Target, a SLAP domain-containing protein from Bacillales: MQKLQYEPAWDKAISAQDRLLIEQVFQQTKEQDKRISCCLIRTAINHKQQKLIITLIHNRTDQQLKFRNTEISIITETEKITQNFTIDALQIPPFCSMPWTFIFDESIDFQFTEIKQIDIEI

Starting antibody Fv: VH: QVQLQQSGPRLVRPSQTLSLTCAISGDSVSIRGAEYSWIRQSPSRGLEWLGRTLRLIGWINDYAVSVKSRITVNPDTSRNQFTLQLNSVTPEDTALYYCARTVHEDDEDEDDDVEYWGQGTLVTVSS VL: QSALTQPASVSGSPGQSITISCTGTSSDIGKYDLVNWYQQHPDKAPKVLLYEVNKRASGVSSRFSGSKSGNTASLTISGLQAEDQADYHCSSYTTNDEWVFGGGTKLTVL

Co-folded model of the target and the binder:
Amino acid sequence: MQKLQYEPAWDKAISAQDRLLIEQVFQQTKEQDKRISCCLIRTAINHKQQKLIITLIHNRTDQQLKFRNTEISIITETEKITQNFTIDALQIPPFCSMPWTFIFDESIDFQFTEIKQIDIEI
Amino acid sequence: QVQLQQSGPRLVRPSQTLSLTCAISGDSVSIRGAEYSWIRQSPSRGLEWLGRTLRLIGWINDYAVSVKSRITVNPDTSRNQFTLQLNSVTPEDTALYYCARTVHEDDEDEDDDVEYWGQGTLVTVSS
Amino acid sequence: QSALTQPASVSGSPGQSITISCTGTSSDIGKYDLVNWYQQHPDKAPKVLLYEVNKRASGVSSRFSGSKSGNTASLTISGLQAEDQADYHCSSYTTNDEWVFGGGTKLTVL
């Protein structure tokens, strides 16, 4: 059975609003056929004006999921934006879903509401 | 007790930058789970949420679509305050500006409000 | 035009119950359980009454309750009292990662 978990620093920092949003997306997306998937929760910007994509990552496999030079793609109606990430703090146990924020270095001027899909290349 | 004190009223000329400050007493601006927002109110458009800053792992921002090309909200932890900057103002930015602090926690130890608002600052944009 | 639709005014007599509606779309009220209600007396800042659709803020009377169905949220005030006379605003989180407000409802207690 798929379980929702938080990385410890996330669990201590997250607002009640974001916890509610994450729980709703988890309930809506936890049971799907794709073994590893990434769902959009919402977007934000930081003080450096970098674009933040707040996601829920589903690991529906029996193996721990690690992020070492892992390609994340943001797919819109017109573009595919790709960036590689190495995130030592993010290790997703078997059959667990965890939220995570990806910070994209590119200064691409698109609306976050245009995001159709987020792909993880394992 | 948390209190929010805004910097006073402002007259700002069109095309200039509107800058407001919200000082926080009774708590640290760095409290986890807290959100710091700016909202304005005008007779023609009612209440408008402009944006917020909040701390997750680092500080992040959310801005209203209508102003996101012109707005910046910044925490200032050394002065225990947060600020609004709205660039390239027009007379349509004339409004009563409020700051607010929101925390939605299930805390049974204290009868604190989930949201505190500043007193409001009337800002007029005109030549 | 406000993003969320509220009636411009409602009225009631002391002791009665009234309901104020707030109608949005499937991209806001219909999407998330993130709806707030605010009370605003003249020349005062708004004060939050309810958040997350139906949770009461600290110190708010149980006479105030909230609900939603589809794209419409509702604030109900039971046992109406003279001090309830105020403006009432709703707000909702949206798929544009922003909050939006309704146009406000003036409640008259007669």
């Amino acid at each position: 059975m798929q379980k929702l978990q938080y990385e410890p620093a996330w669990d201590k920092a997250i607002s009640a609003q974001d916890r509610l949003l994450i729980e709703q997306v988890f309930q809506q997306t936890k049971e799907q056929d794709k073994r590893i998937s990434c769902c959009l929760i919402r977007t934000a910007i930081n003080h450096k004006q970098q674009k933040l994509i707040i996601t829920l990552i589903h690991n529906r496999t029996d193996q721990q999921l690690k992020f070492r030079n892992t390609e994340i793609s943001i797919i819109t109606e017109t573009e595919k934006i790709t960036q590689n990430f190495t995130i030592d703090a993010l290790q997703i146990p078997p059959f667990c879903s965890m939220p995570w924020t990806f910070i994209f270095d590119e200064s691409i001027d698109f609306q976050f509401t245009e995001i159709k899909q987020i792909d993880i290349e394992i | 007790q948390v209190q929010l004190q805004q910097s006073g009223p402002r007259l700002v000329r069109p095309s200039q930058t509107l800058s407001l400050t919200c000082a926080i007493s009774g708590d640290s601006v760095s409290i986890r789970g807290a959100e710091y927002s700016w909202i304005r109110q005008s007779p023609s458009r009612g209440l408008e949420w402009l944006g917020r800053t909040l701390r997750l792992i680092g500080w992040i921002n959310d801005y209203a679509v209508s102003v996101k090309s012109r707005i910046t909200v910044n925490p200032d932890t050394s002065r225990n305050q947060f600020t609004l900057q709205l660039n390239s103002v027009t007379p349509e930015d004339t409004a009563l500006y409020y700051c607010a602090r929101t925390v939605h926690e299930d805390d049974e130890d204290e009868d604190d409000d989930v949201e505190y608002w500043g007193q409001g600052t009337l800002v007029t944009v005109s030549s | 035009q406000s993003a969320l639709t509220q009636p411009a005014s409602v009225s009631g007599s002391p002791g009665q119950s009234i309901t104020i509606s707030c109608t949005g779309t499937s991209s806001d009220i219909g999407k998330y359980d993130l709806v707030n209600w605010y009370q605003q007396h003249p020349d005062k800042a708004p004060k939050v009454l309810l958040y997350e659709v139906n949770k009461r803020a600290s110190g708010v009377s149980s006479r105030f309750s909230g609900s939603k169905s589809g794209n419409t949220a509702s604030l109900t005030i039971s046992g109406l009292q003279a001090e309830d006379q105020a403006d009432y605003h709703c707000s909702s989180y949206t798929t544009n990662d922003e909050w939006v407000f309704g146009g406000g409802t003036k409640l008259t207690v007669l």

The site spans a helical stretch of the target, including Trp10, Ala13, Gln17 and Leu20, and a strand running from Arg42 to a loop at His47. Binder residues are marked heavy or light and numbered sequentially along each chain; unmarked residues are the target's. Every structure and binding effect here is computed rather than measured.

## Step 1

Q: Is there any binding benefit from light D97Q?

A: Yes, a predicted benefit. Light Asp97 rests against Arg42 and hydrogen-bonds to Thr43, while glutamine keeps only the Arg42 contact, so the contacts don't explain the gain. The change enters the working design.

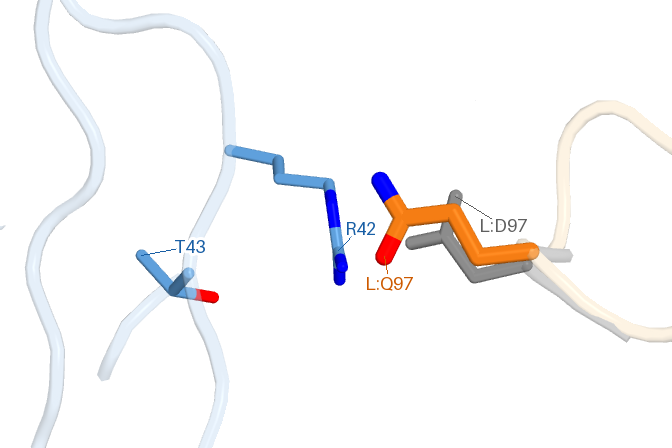
Light D97Q, with the old side chain gray, the new one orange, and target Arg42 and Thr43 blue. These views use one predicted model apiece and draw its polar contacts as dashes; the discussion ignores those that don't recur across predictions.

## Step 2

Q: Are heavy G33Q, L56R and H104V likely to strengthen binding?

A: No, they are predicted to weaken it greatly. Heavy Gly33 grazes Ala13, heavy Leu56 lies against Trp10, Ala13 and Ile14, and heavy His104 meets Ser15. The variant cannot be placed reliably and is dropped. Arginine may suit leucine's nonpolar patch poorly, though any of the three could be responsible.

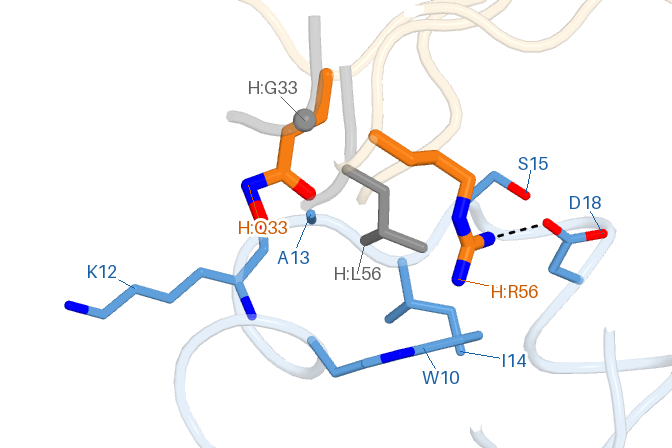
Heavy L56R and G33Q near target Trp10, Ala13 and Ile14.

## Step 3

Q: What verdict would you give heavy I57V with light L34I and W99M?

A: Unfavourable; predicted binding falls sharply. Heavy Ile57 touches Trp10 and Trp100, light Leu34 meets Ala16, Gln17 and Leu20, and light Trp99 touches Gln17. No trustworthy complex emerges afterwards, perhaps because smaller or reshaped side chains fit less closely. The working design stands.

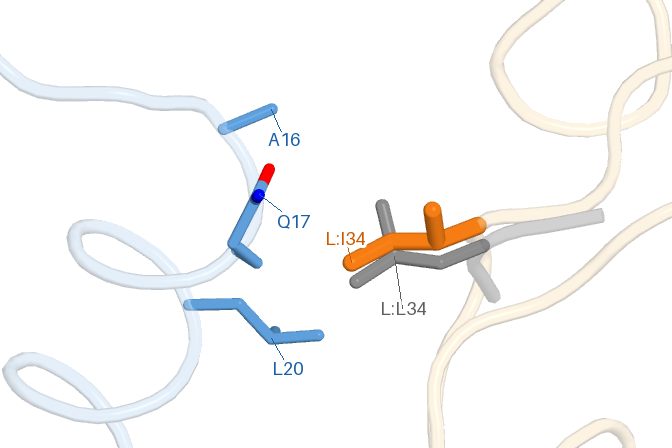
Light L34I beside target Ala16, Gln17 and Leu20.

## Step 4

Q: Should I worry that heavy N61W with light L34M and W99N might wreck binding?

A: No, predicted binding holds about level. Heavy Trp61 keeps asparagine's backbone hydrogen bond to Ile45, which needs no particular side chain, and adds contact with His47. Light Met34 trades Ala16 for Leu21, and light Asn99 hydrogen-bonds to Gln17 where tryptophan packed. The binder shifts, with gains and losses elsewhere that may cancel. Nothing is kept.

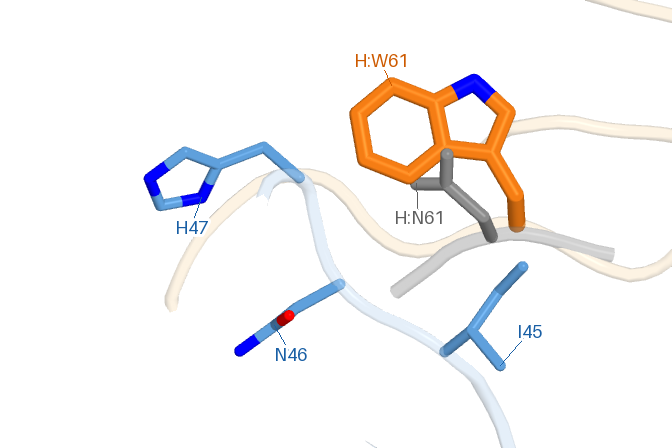
Heavy N61W alongside target Ile45, Asn46 and His47.

## Step 5

Q: Do heavy W59M and light Y93E strengthen binding?

A: No, modelled binding gets much weaker. Heavy Trp59 leans on His47, and light Tyr93 on Gln17. Losing both aromatic side chains while adding a charge may be why the variant finds no convincing position. Both changes are discarded.

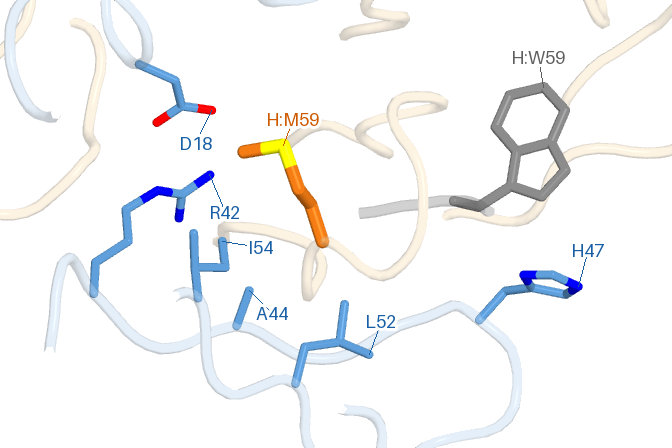
Heavy W59M with target residues including Ala44, His47 and Leu52.

## Step 6

Q: Does heavy I60R reduce affinity for the target?

A: Yes, predicted affinity drops steeply. Heavy Ile60 nestles against Leu52 and Ile54, a hydrophobic surface that probably cannot compensate for burying arginine's charge. The variant's placement is uncertain, and isoleucine stays.

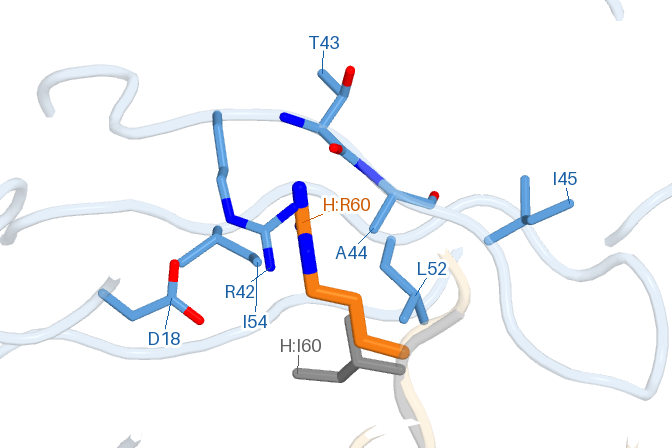
Heavy I60R near target Arg42, Leu52 and Ile54.

## Step 7

Q: Any binding benefit from heavy G33N with light D33A?

A: None; the pair is a predicted liability. Heavy Asn33 brushes Lys12 as well as the Ala13 that glycine grazes, while light position 33 skims Leu20 either way. Contacts elsewhere with Trp100, Asn46 and His47 disappear, suggesting a disturbed fit. Neither change is kept.

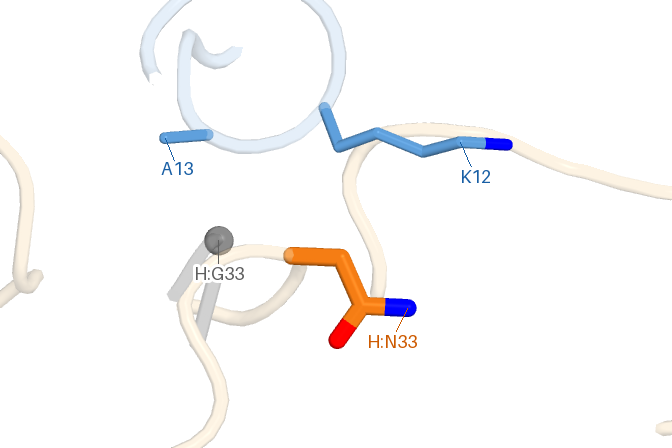
Heavy G33N beside target Lys12 and Ala13.

## Step 8

Q: Is heavy I57Y likely to strengthen binding?

A: Yes, stronger binding is predicted. Tyrosine at this CDR-H2 position retains isoleucine's contacts with Trp10 and Trp100, reaches Ala9 and Glu7, and hydrogen-bonds to Glu7. A broad ring with a polar tip seems to suit this aromatic patch with its acidic edge, even though heavy Leu56 loses Ala13. The change is carried forward.

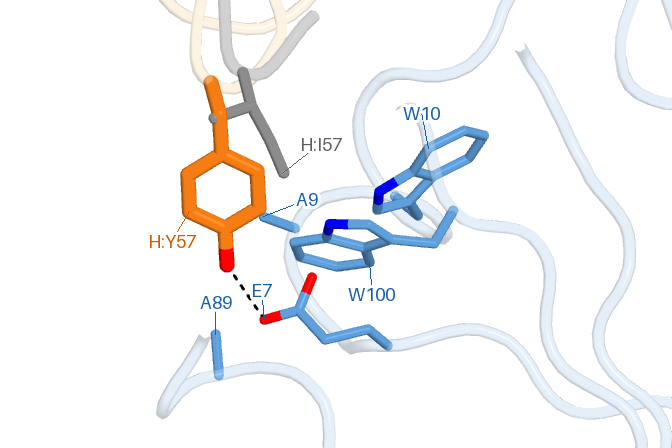
Heavy I57Y among target Glu7, Ala9, Trp10, Ala89 and Trp100.

## Step 9

Q: What is your verdict on heavy I31S with E105D?

A: Favourable; computed binding goes up. Heavy position 31 has no lasting target contact either way, and shortening heavy Glu105 removes a faint touch on Lys12. The effect may be indirect: heavy Arg32 gains contact with Lys12 and Ala13, and heavy His104 hydrogen-bonds to Ala13's backbone. Both changes join the working design.

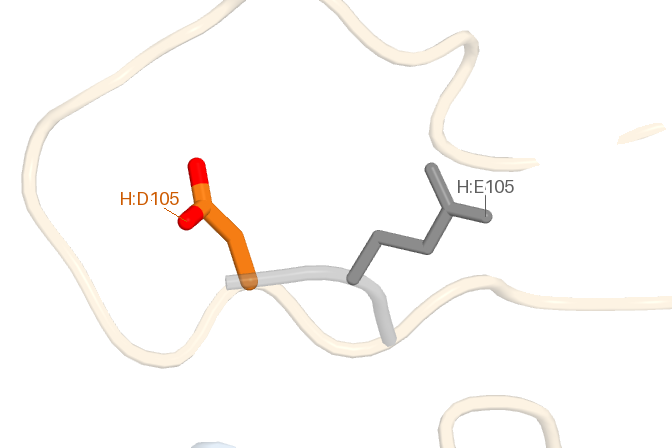
Heavy E105D, with no target residue close enough to draw.

## Step 10

Q: I'm worried heavy G33F and L54M with light W99Y might wreck binding. Should I be?

A: Yes, binding is predicted to worsen severely. Heavy Gly33 now shares a backbone hydrogen bond with Lys12, heavy Leu54 grazes Ala13, and light Trp99 rests on Gln17. Phenylalanine may obstruct that close backbone approach, but three changes and no dependable structure leave the cause open. All are dropped.

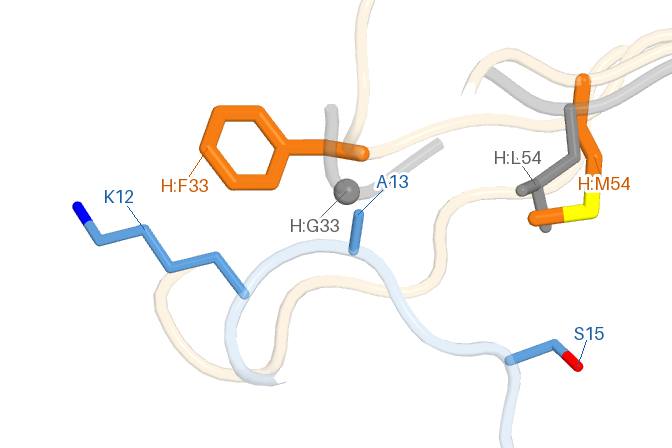
Heavy G33F and L54M near target Lys12, Ala13 and Ser15.

## Step 11

Q: Does light Y32F strengthen binding?

A: No, predicted binding stays about the same. Neither ring holds a consistent target contact in this comparison, so the hydroxyl probably matters little. Tyrosine remains.

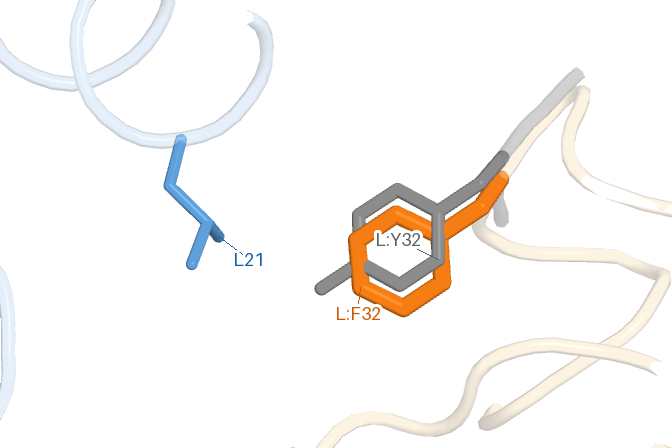
Light Y32F near target Leu21.

## Step 12

Q: Do heavy Y57D and N61K reduce affinity?

A: Yes, computed affinity decreases greatly. Heavy Tyr57 hydrogen-bonds to Glu7 and touches Ala9, Ala89 and Trp100; heavy Asn61 pairs with Ile45's backbone and meets Asn46. Aspartate would remove the ring and might repel Glu7, though lysine could also contribute. No reliable complex is found, and the working design stands.

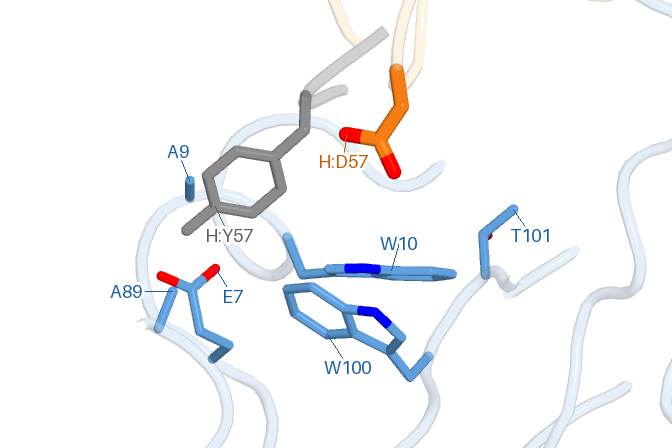
Heavy Y57D with target Glu7, Ala9, Trp10 and Trp100.

## Step 13

Q: Does heavy G58T bring any binding benefit?

A: No benefit and no harm are predicted. Threonine reaches Leu52 and Ile103, where glycine has no stable contact. Losing glycine's backbone freedom may offset the extra packing. The change is left out.

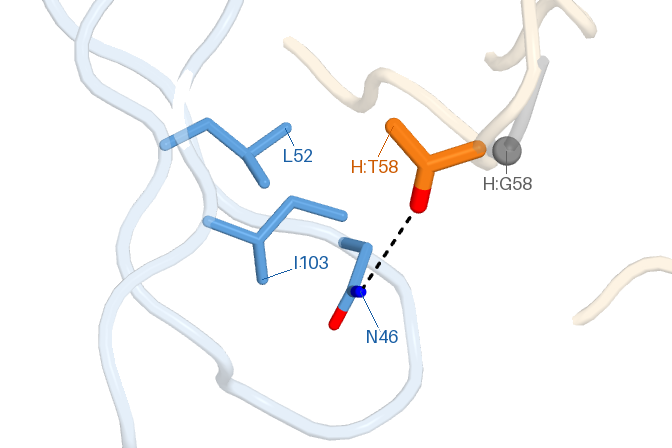
Heavy G58T near target Asn46, Leu52 and Ile103.

## Step 14

Q: Is heavy Y36W likely to strengthen binding?

A: No, it is expected to weaken it. Neither residue steadily touches the target, yet heavy Arg32 loses Ala13, and heavy His104 loses its Ala13 hydrogen bond and Ile14 contact. The larger ring may displace neighbouring loops. Tyrosine stays.

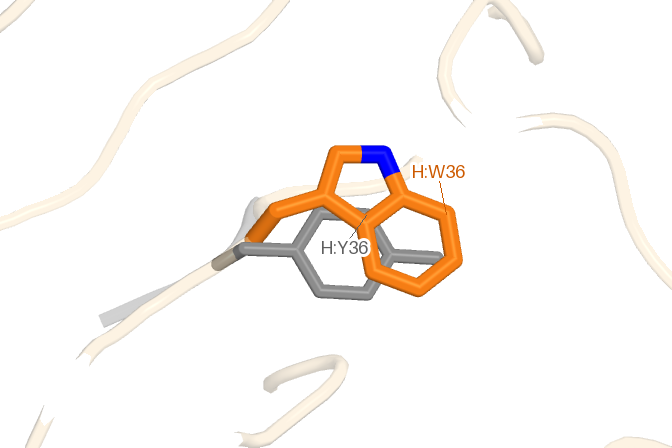
Heavy Y36W, with no target residue near enough to show.

## Step 15

Q: What verdict does heavy W59F earn?

A: Neutral; predicted binding is flat. Phenylalanine sits against His47 as tryptophan does, suggesting that a smaller aromatic ring suffices. A new hydrogen bond from heavy Thr72 to Gln49 brings no evident advantage, and tryptophan is retained.

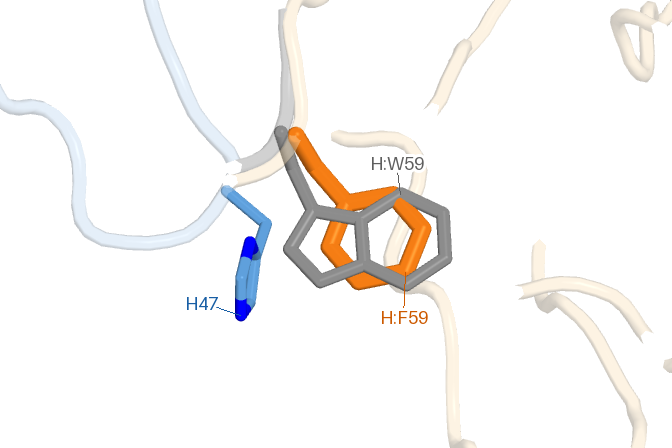
Heavy W59F beside target His47.

## Step 16

Q: Should I fear that heavy R32A, L54S and R55Y might wreck binding?

A: No, they are predicted to enhance it. Heavy Ala32 keeps Lys12 but gives up arginine's contacts with Ala9 and Ala13, and heavy positions 54 and 55 stop grazing Ala13. Heavy Tyr57 regains Trp10, while heavy Arg52 loses a salt bridge to Asp18 and heavy His104 its hydrogen bond to Ala13. These contacts don't readily explain the gain. All three changes are kept.

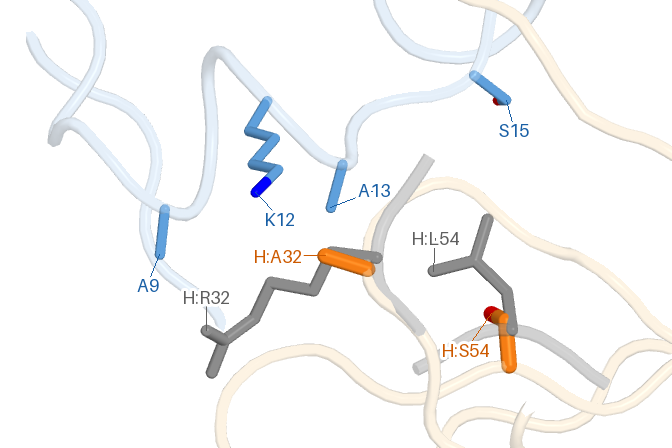
Heavy R32A and L54S near target Ala9, Lys12, Ala13 and Ser15.

## The resulting design

The best design combines light D97Q with heavy I31S, R32A, L54S, R55Y, I57Y and E105D, and is predicted to bind far better than the start.

Its sequence: VH: QVQLQQSGPRLVRPSQTLSLTCAISGDSVSSAGAEYSWIRQSPSRGLEWLGRTSYLYGWINDYAVSVKSRITVNPDTSRNQFTLQLNSVTPEDTALYYCARTVHDDDEDEDDDVEYWGQGTLVTVSS VL: QSALTQPASVSGSPGQSITISCTGTSSDIGKYDLVNWYQQHPDKAPKVLLYEVNKRASGVSSRFSGSKSGNTASLTISGLQAEDQADYHCSSYTTNQEWVFGGGTKLTVL

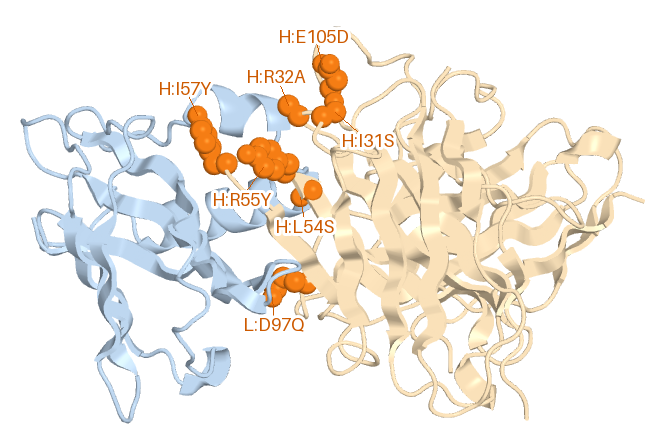
The final complex, target pale blue and binder pale orange, with side chains that differ from the start as orange spheres.

## What this target wants

The predictions favour an interface centred on heavy CDR-H2: tyrosine at heavy 57 against Glu7, Trp10 and Trp100, an aromatic at heavy 59 against His47, and hydrophobic side chains at heavy 60 against Leu52 and, less certainly, heavy 56 against Trp10. Heavy 61 supplies a backbone hydrogen bond to Ile45, and heavy Asp62 a salt bridge to Arg42. Light Leu34 and light Tyr93 cover Gln17, while light 97 does better as glutamine than as aspartate.

They argue against arginine at heavy 60 and tryptophan at heavy 36. On the weaker evidence of combined changes, they also discourage charges at heavy 56 and 57, enlarging heavy Gly33, and removing the rings at heavy 59 and light 93 together.